# Editing a minibinder against flavodoxin

This site on flavodoxin poses a mixed chemical problem. Aromatic and aliphatic side chains, which tend to shelter from water, lie beside positively charged arginines and lysine, while nearby loops offer backbone groups for hydrogen bonding. An 80-residue minibinder must fit against all of this with one small fold.

Target sequence: MTDKRVLVAYGTQNGGTAGIAEEIAATLEKDGVPAEARSAADVTDVTSYDAIVLGGGLYAGRWHRDARRFARRLKDPLLERPVWCFSSGPLDATATQKDVPPTRAVLRDMSRIEARGHTTFGGRLDPRPQGWLARSMAKRGMAHDWRDFEQIRAWAHSIATDLSKQ

Starting binder sequence: GEEEDRKELEQLEAYFREEGVSEETIKRIMAAARKHVDVVHAKKRGEATEEEDDAAFAEFWQKLGPEEKVLVANFQPIPQ

Predicted starting complex, target first:
Amino acid sequence: MTDKRVLVAYGTQNGGTAGIAEEIAATLEKDGVPAEARSAADVTDVTSYDAIVLGGGLYAGRWHRDARRFARRLKDPLLERPVWCFSSGPLDATATQKDVPPTRAVLRDMSRIEARGHTTFGGRLDPRPQGWLARSMAKRGMAHDWRDFEQIRAWAHSIATDLSKQ
Amino acid sequence: GEEEDRKELEQLEAYFREEGVSEETIKRIMAAARKHVDVVHAKKRGEATEEEDDAAFAEFWQKLGPEEKVLVANFQPIPQ
Repeated sequence: MTDKRVLVAYGTQNGGTAGIAEEIAATLEKDGVPAEARSAADVTDVTSYDAIVLGGGLYAGRWHRDARRFARRLKDPLLERPVWCFSSGPLDATATQKDVPPTRAVLRDMSRIEARGHTTFGGRLDPRPQGWLARSMAKRGMAHDWRDFEQIRAWAHSIATDLSKQ
Repeated sequence: GEEEDRKELEQLEAYFREEGVSEETIKRIMAAARKHVDVVHAKKRGEATEEEDDAAFAEFWQKLGPEEKVLVANFQPIPQ
């Protein structure tokens, strides 16, 4: 019971989502739940873990391809254990001020693996942004690290609590 | 470049549609977005000013209601 082991798998183009996954794993460890964060691309087997946290950065409303591929490739073992999901998206204060629901694409991925819950966390805008919209926002001082690590830790604590229940 | 920005506009439009934004709202937002892209590239050619860039961006931003601002904040183009 107290020895449940958690994988925090993430898909990302930049390091922002990795930082969220690492904080989740660190918080679970502090709560006495063995955990590790791993890039979804590096994980071929989840059968040694008792629970999964799966997250991705959002690109045109979809998780990064590594997170999407993880969910598809490992669907059967994921269905056999509890899964919680997260997205790293908003490039402004929205996620720190409002509950931001999963996108429709993320909901489809979550449905396939019967995920128990989801949270959207703020993202980090790269100082050398790619694309018209990100550049336009950065030019106007909208670039920022919108990750709320208190929010992230609170969510991880709730997962540890849920895992302590049988 | 300009071709990449035009592709991003197509991705943004498709994203709004997939997320359930009405076609009327998409039309208004995307017209302003295309106008801003036009002004950005006209500015690079010396055919528009910084002030025109800012005004076109503000017009685009004003077209976004609360729900569309959430969608835009979550948007990044698909990596190449």

All structures here, and the binding outcomes drawn from them, are computed rather than measured. Each variant makes one edit to the running best, which at first is the starting design.

## Tyrosine 15 to glutamine

How should this variant rank against the running best? Level with it in predicted binding, so tyrosine stays.

In the binder's first helix, Tyr15 rests against the target's Ala60 and Gly61. Glutamine keeps those contacts and adds a hydrogen bond to the Gly61 backbone. Changes elsewhere are mixed: binder Glu19 gains a hydrogen bond to target Ala105, for example, while binder Glu18 loses its bond to target Arg104. The aromatic ring appears replaceable.

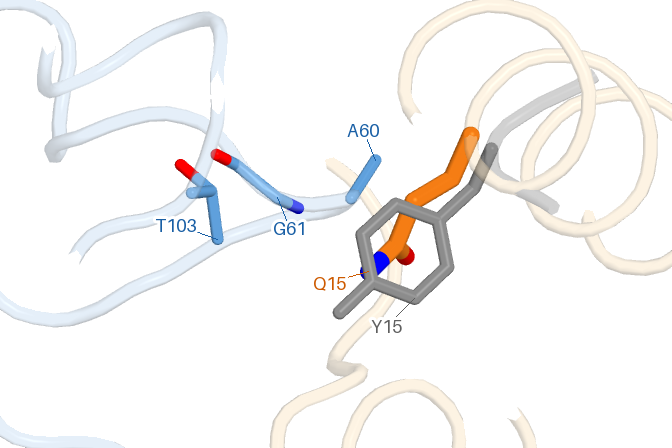
Tyrosine 15 to glutamine, with the old side chain in gray, the new one in orange, and target Ala60, Gly61 and Thr103 in blue. The close-ups each come from a single predicted structure, whose polar contacts are dashed; only those that persist from model to model count as bonds in the text.

## Asparagine 74 to phenylalanine

Would you keep this variant or drop it? Keep it; predicted binding improves, and it becomes the running best.

Asn74, in the binder's fourth helix, touches the target's Leu58. Phenylalanine also reaches target Gly89, Pro90, Val100 and Thr120, a largely nonpolar patch that probably suits a hydrocarbon ring better than a polar amide. Elsewhere, binder Leu12 now meets target Trp132, and binder Phe75 meets target Leu133.

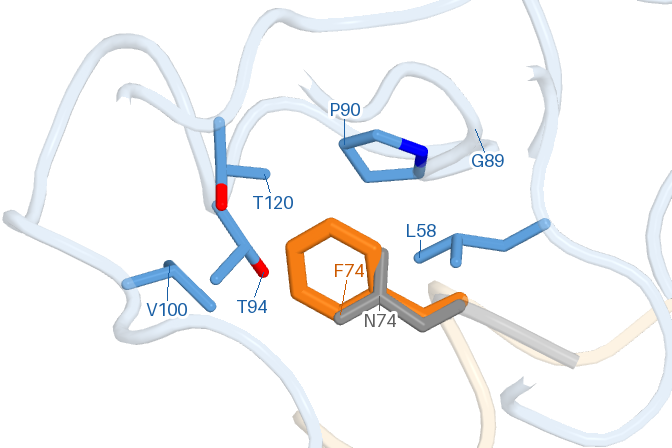
Asparagine 74 to phenylalanine, with target Leu58, Gly89, Pro90, Thr94, Val100 and Thr120.

## Alanine 73 to phenylalanine

If the binder carried phenylalanine here too, would binding get stronger? No, it is predicted to weaken, and alanine stays.

Binder Ala73, in the fourth helix, touches target Pro90 and shares a backbone hydrogen bond with target Leu91. Phenylalanine preserves the bond but trades Pro90 for the target's Leu91, Asp92 and Met137. A bulky ring may be awkward to accommodate where the backbones approach so closely.

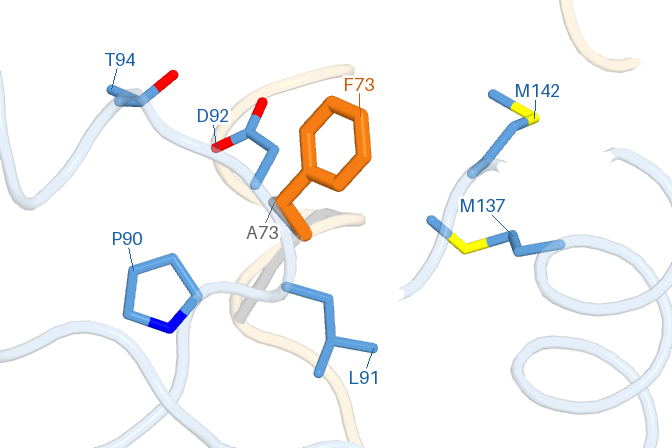
Alanine 73 to phenylalanine, with target Pro90, Leu91, Asp92, Thr94, Met137 and Met142.

## Leucine 71 to arginine

If we swap in arginine, does the binder hold the target any differently? Not really; the modelled hold is much as before, so leucine remains.

Neither side chain makes lasting contact with the target from this spot on the binder's fourth helix, which probably explains why even a new charge matters little.

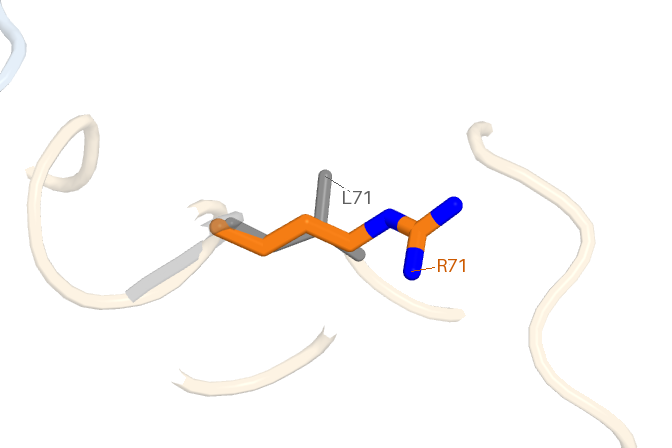
Leucine 71 to arginine, with no target residue near enough to be drawn.

## Phenylalanine 74 to leucine

Is predicted binding lower or higher after this edit? Far higher, and this variant becomes the running best.

Binder Leu74 keeps the contact with target Leu58 and gives up the ring's reach to Gly89, Pro90, Val100 and Thr120. Meanwhile, binder Gln76 settles against target Pro90. Leucine may supply the nonpolar character that asparagine lacks while leaving its neighbors more room than phenylalanine does, though the contacts alone do not explain so large a gain.

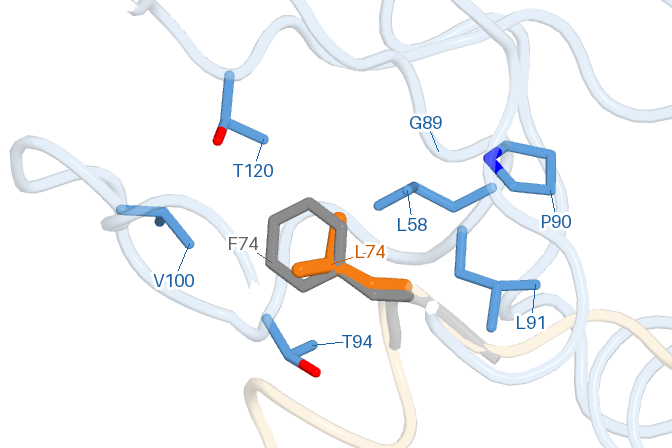
Phenylalanine 74 to leucine, with target Leu58, Gly89, Pro90, Leu91, Thr94, Val100 and Thr120.

## Aspartate 54 to glutamate

Does this variant show enhanced affinity over the running best? No, its computed affinity is comparable, and aspartate stays.

From the binder's third helix, either acid forms salt bridges with the target's Lys139 and Arg140. These long, flexible partners can presumably adjust to an extra methylene group.

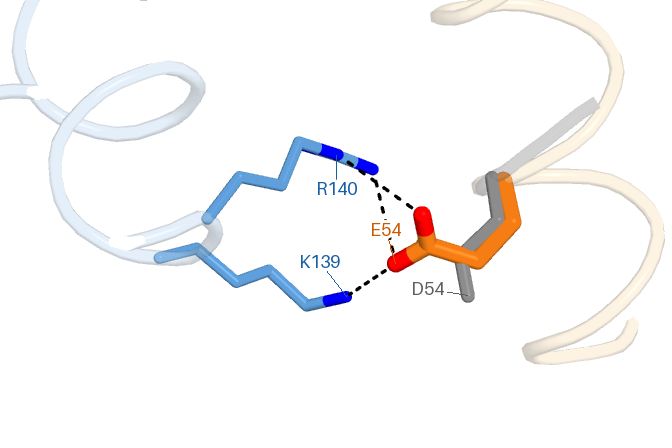
Aspartate 54 to glutamate, with target Lys139 and Arg140.

## Phenylalanine 75 to tyrosine

Where does this variant rank against the running best? About level in predicted binding, so phenylalanine is retained.

Position 75 begins the binder's final loop, where both rings lie against target Ala60 and Leu133. The added hydroxyl finds no hydrogen-bonding partner on the target and seems to cost little.

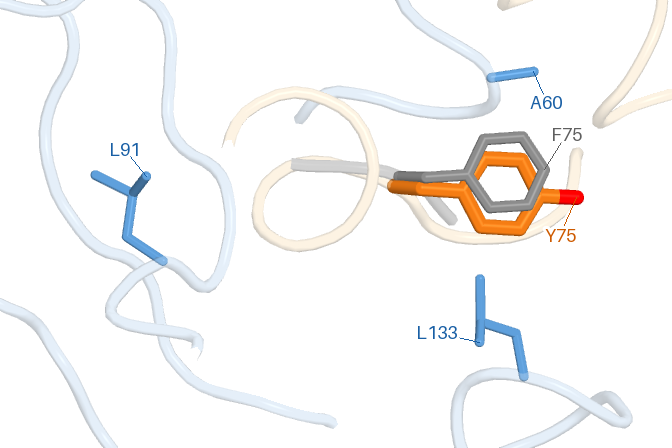
Phenylalanine 75 to tyrosine, with target Ala60, Leu91 and Leu133.

## Glutamate 19 to aspartate

Should this edit be kept or dropped? Drop it; predicted binding suffers.

Glu19, in the binder's first helix, lies against target Thr103 and Arg104 and hydrogen bonds to the Arg104 backbone. Aspartate does the same, but binder Phe57 loses touch with target Met142. The shorter acid might tug on the binder to reach its partner, although the unchanged local contacts leave the cause uncertain.

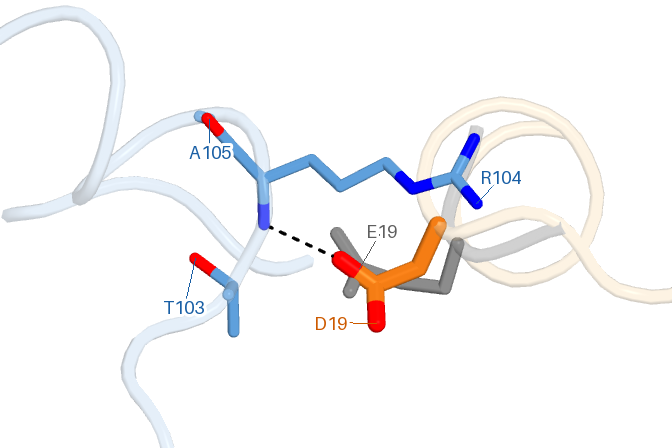
Glutamate 19 to aspartate, with target Thr103, Arg104 and Ala105.

## Glycine 20 to tryptophan

Would tryptophan here make binding stronger? No, binding is expected to stay about the same, and glycine remains.

Gly20, in the loop after the binder's first helix, only grazes target Arg104. Tryptophan leans on that arginine, and binder Leu74 gains contact with target Ala93. However, binder Phe57 and Phe75 part from target Met142 and Leu133, respectively, so gains and losses may cancel.

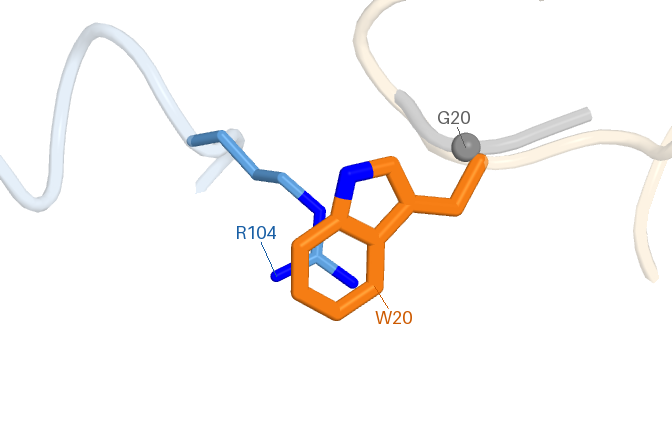
Glycine 20 to tryptophan, with target Arg104.

## Proline 77 to isoleucine

With isoleucine swapped in, does the binder's hold change? Yes, it is predicted to loosen greatly, so proline stays.

Pro77, in the binder's final loop, just brushes target Tyr59, Gln130 and Gly131. Isoleucine makes firmer contact with Gln130, while binder Val70 loses target Val100. These small changes hardly explain the drop. Proline restricts backbone rotation, so its value may lie in shaping the loop for its neighbors.

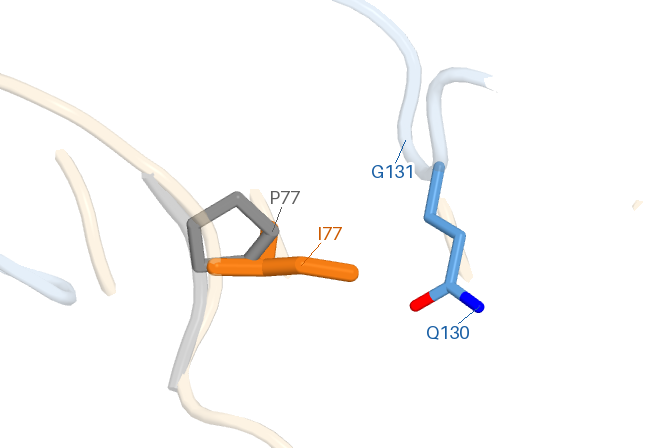
Proline 77 to isoleucine, with target Gln130 and Gly131.

## Glutamine 76 to phenylalanine

Does modelled binding end up lower or higher after this edit? Far lower, and glutamine is retained.

In the binder's final loop, Gln76 hydrogen bonds through its side chain to the backbone of target Leu58, pairs backbone to backbone with target Ala60, and touches target Tyr59 and Pro90. Phenylalanine keeps Pro90 but otherwise lies among target Leu125, Leu133, Ala134, Met137 and Ala143. This broad nonpolar contact apparently cannot repay the lost hydrogen bonds.

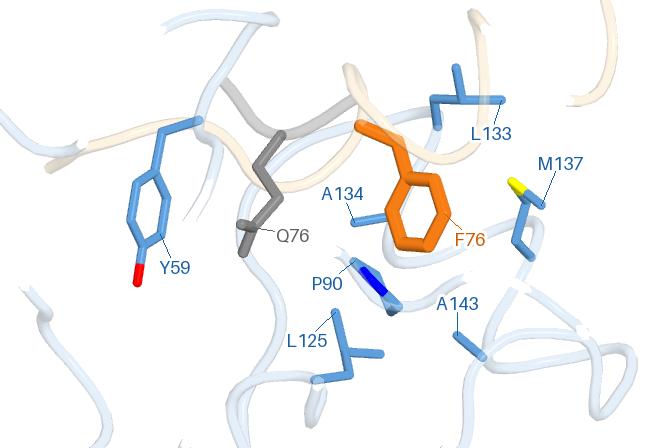
Glutamine 76 to phenylalanine, with target Tyr59, Pro90, Leu125, Leu133, Ala134, Met137 and Ala143.

## Valine 37 to isoleucine

Is affinity enhanced in this variant? No, it is predicted to be comparable, so valine stays.

Both side chains meet target Trp132 from the binder's second helix. With isoleucine, binder Leu12 no longer touches that tryptophan, and binder Asp53 loses its salt bridge to target Lys139. Other binder residues still engage both partners, which may cushion the losses.

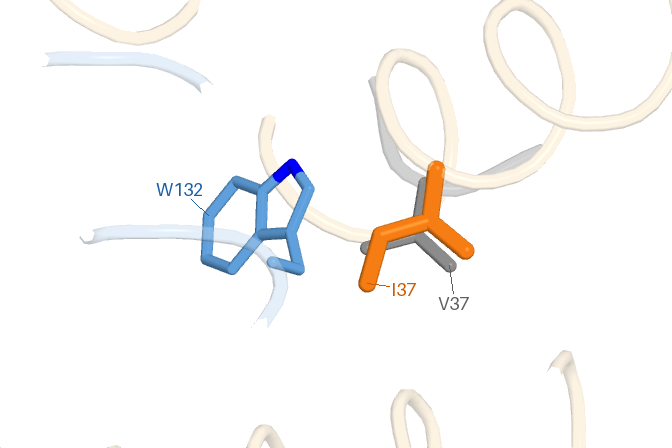
Valine 37 to isoleucine, with target Trp132.

## Glutamate 19 to lysine

How does this variant rank beside the running best? Far below it in predicted binding, so glutamate stays.

Lysine loses the contacts that binder Glu19 makes with target Thr103 and Arg104 and finds no stable replacement. The binder shifts on the target, separating its Tyr15 from target Gly61, its Glu18 from target Arg108, and its Val70 from target Val100. This arginine-rich region probably repels a positive charge, and lysine's side chain cannot accept a hydrogen bond as either acid can.

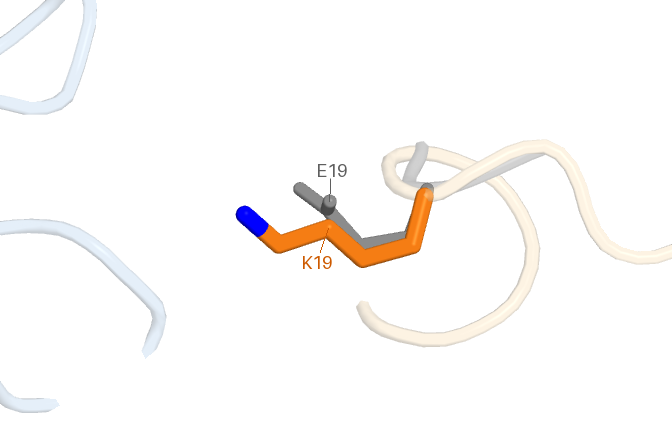
Glutamate 19 to lysine, with the old binder overlaid on the new pose and no target residue near enough to be drawn.

## Glutamine 11 to leucine

Would you keep leucine here or drop it? Drop it; computed binding weakens.

Gln11, in the binder's first helix, makes only glancing contact with target Ala60, and leucine has no consistent contact at all. The contacts do not explain this result.

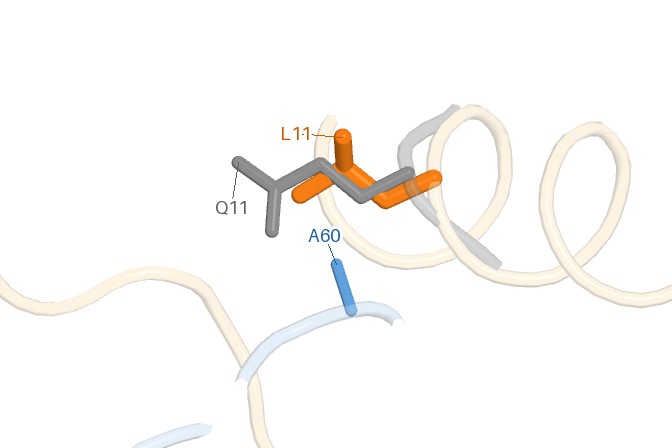
Glutamine 11 to leucine, with target Ala60.

## Valine 37 to methionine

If the binder carried methionine here, would it bind more strongly? No, predicted binding stays about the same, and valine remains.

Methionine, like valine, rests on target Trp132. As with isoleucine, binder Leu12 loses that tryptophan and binder Asp53 loses target Lys139. The position seems to accept several nonpolar shapes without rewarding extra size.

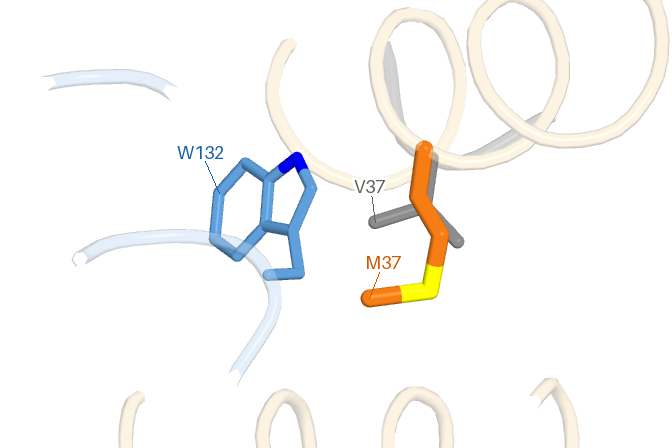
Valine 37 to methionine, with target Trp132.

## Glutamine 76 to isoleucine

If we swap in this variant, does the binder hold on differently? Yes, its modelled hold is much weaker, so the edit is dropped.

Isoleucine gives up binder Gln76's hydrogen bonds to target Leu58 and Ala60 and instead meets target Leu133, Ala134 and Met137. The binder repositions, and its Leu74 gains a backbone bond with target Gly61, but the losses include binder Ala73's bond with target Leu91. As with phenylalanine, a nonpolar side chain seems unable to anchor the loop as glutamine does.

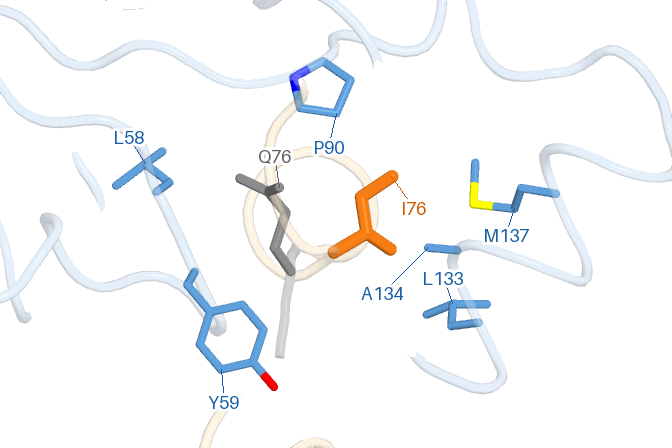
Glutamine 76 to isoleucine, with target Leu58, Tyr59, Pro90, Leu133, Ala134 and Met137.

## Leucine 74 to glutamate

Is predicted binding lower or higher with glutamate here? Far lower, and leucine stays.

Glutamate touches target Pro90 in place of Leu58. Binder Gln76 loses its own contact with that proline, and binder Trp61 parts from target Met137. The likely cost is stripping water from a carboxylate in a mostly nonpolar patch, with no salt bridge in return.

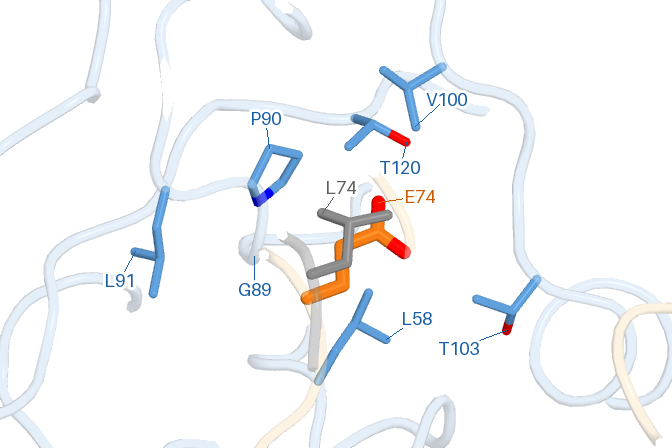
Leucine 74 to glutamate, with target Leu58, Gly89, Pro90, Leu91, Val100, Thr103 and Thr120.

## The resulting design

The overall best differs from the start only by asparagine 74 to leucine, reached by way of phenylalanine. It is predicted to bind far better than the starting design, and its interface is modelled with confidence.

Final binder sequence: GEEEDRKELEQLEAYFREEGVSEETIKRIMAAARKHVDVVHAKKRGEATEEEDDAAFAEFWQKLGPEEKVLVALFQPIPQ

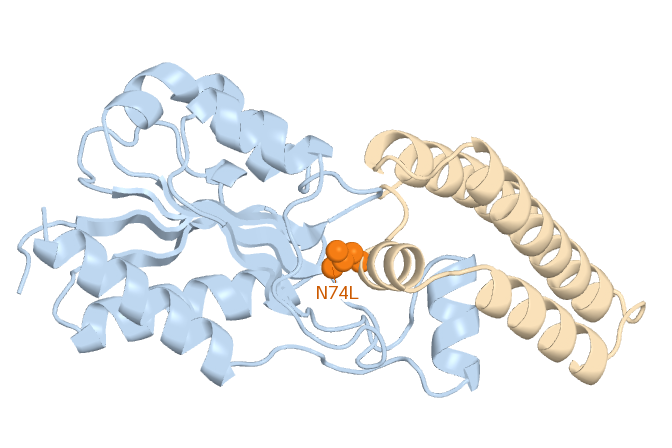
The whole final complex, with the target in pale blue, the binder in pale orange, and the side chain from asparagine 74 to leucine as orange spheres.

## What this target wants from a binder

Around the end of the binder's fourth helix, the predictions favor a small residue at 73, a medium-sized nonpolar one at 74 against target Leu58, a hydrogen-bonding glutamine at 76, and proline at 77. In the first helix they favor glutamate at 19, where both charge and length seem to matter, and glutamine over leucine at 11.

The modelled interface also surrounds target Trp132 with binder residues including Leu9, Leu12, Ala33, His36, Val37 and Phe60. Binder Glu50, Asp53 and Asp54 face the target's Lys139 and Arg140 region, and binder Glu18 pairs with target Arg62 and Arg108. These contacts suggest preserving a mostly nonpolar cradle with acidic flanks, although among these positions only 37 and 54 are varied, and both tolerate conservative edits.

The predictions disfavor a negative charge at binder position 74, a positive charge or shorter acid at 19, a bulky ring at 73, isoleucine at 77, and trading the hydrogen bonds at 76 for nonpolar contact.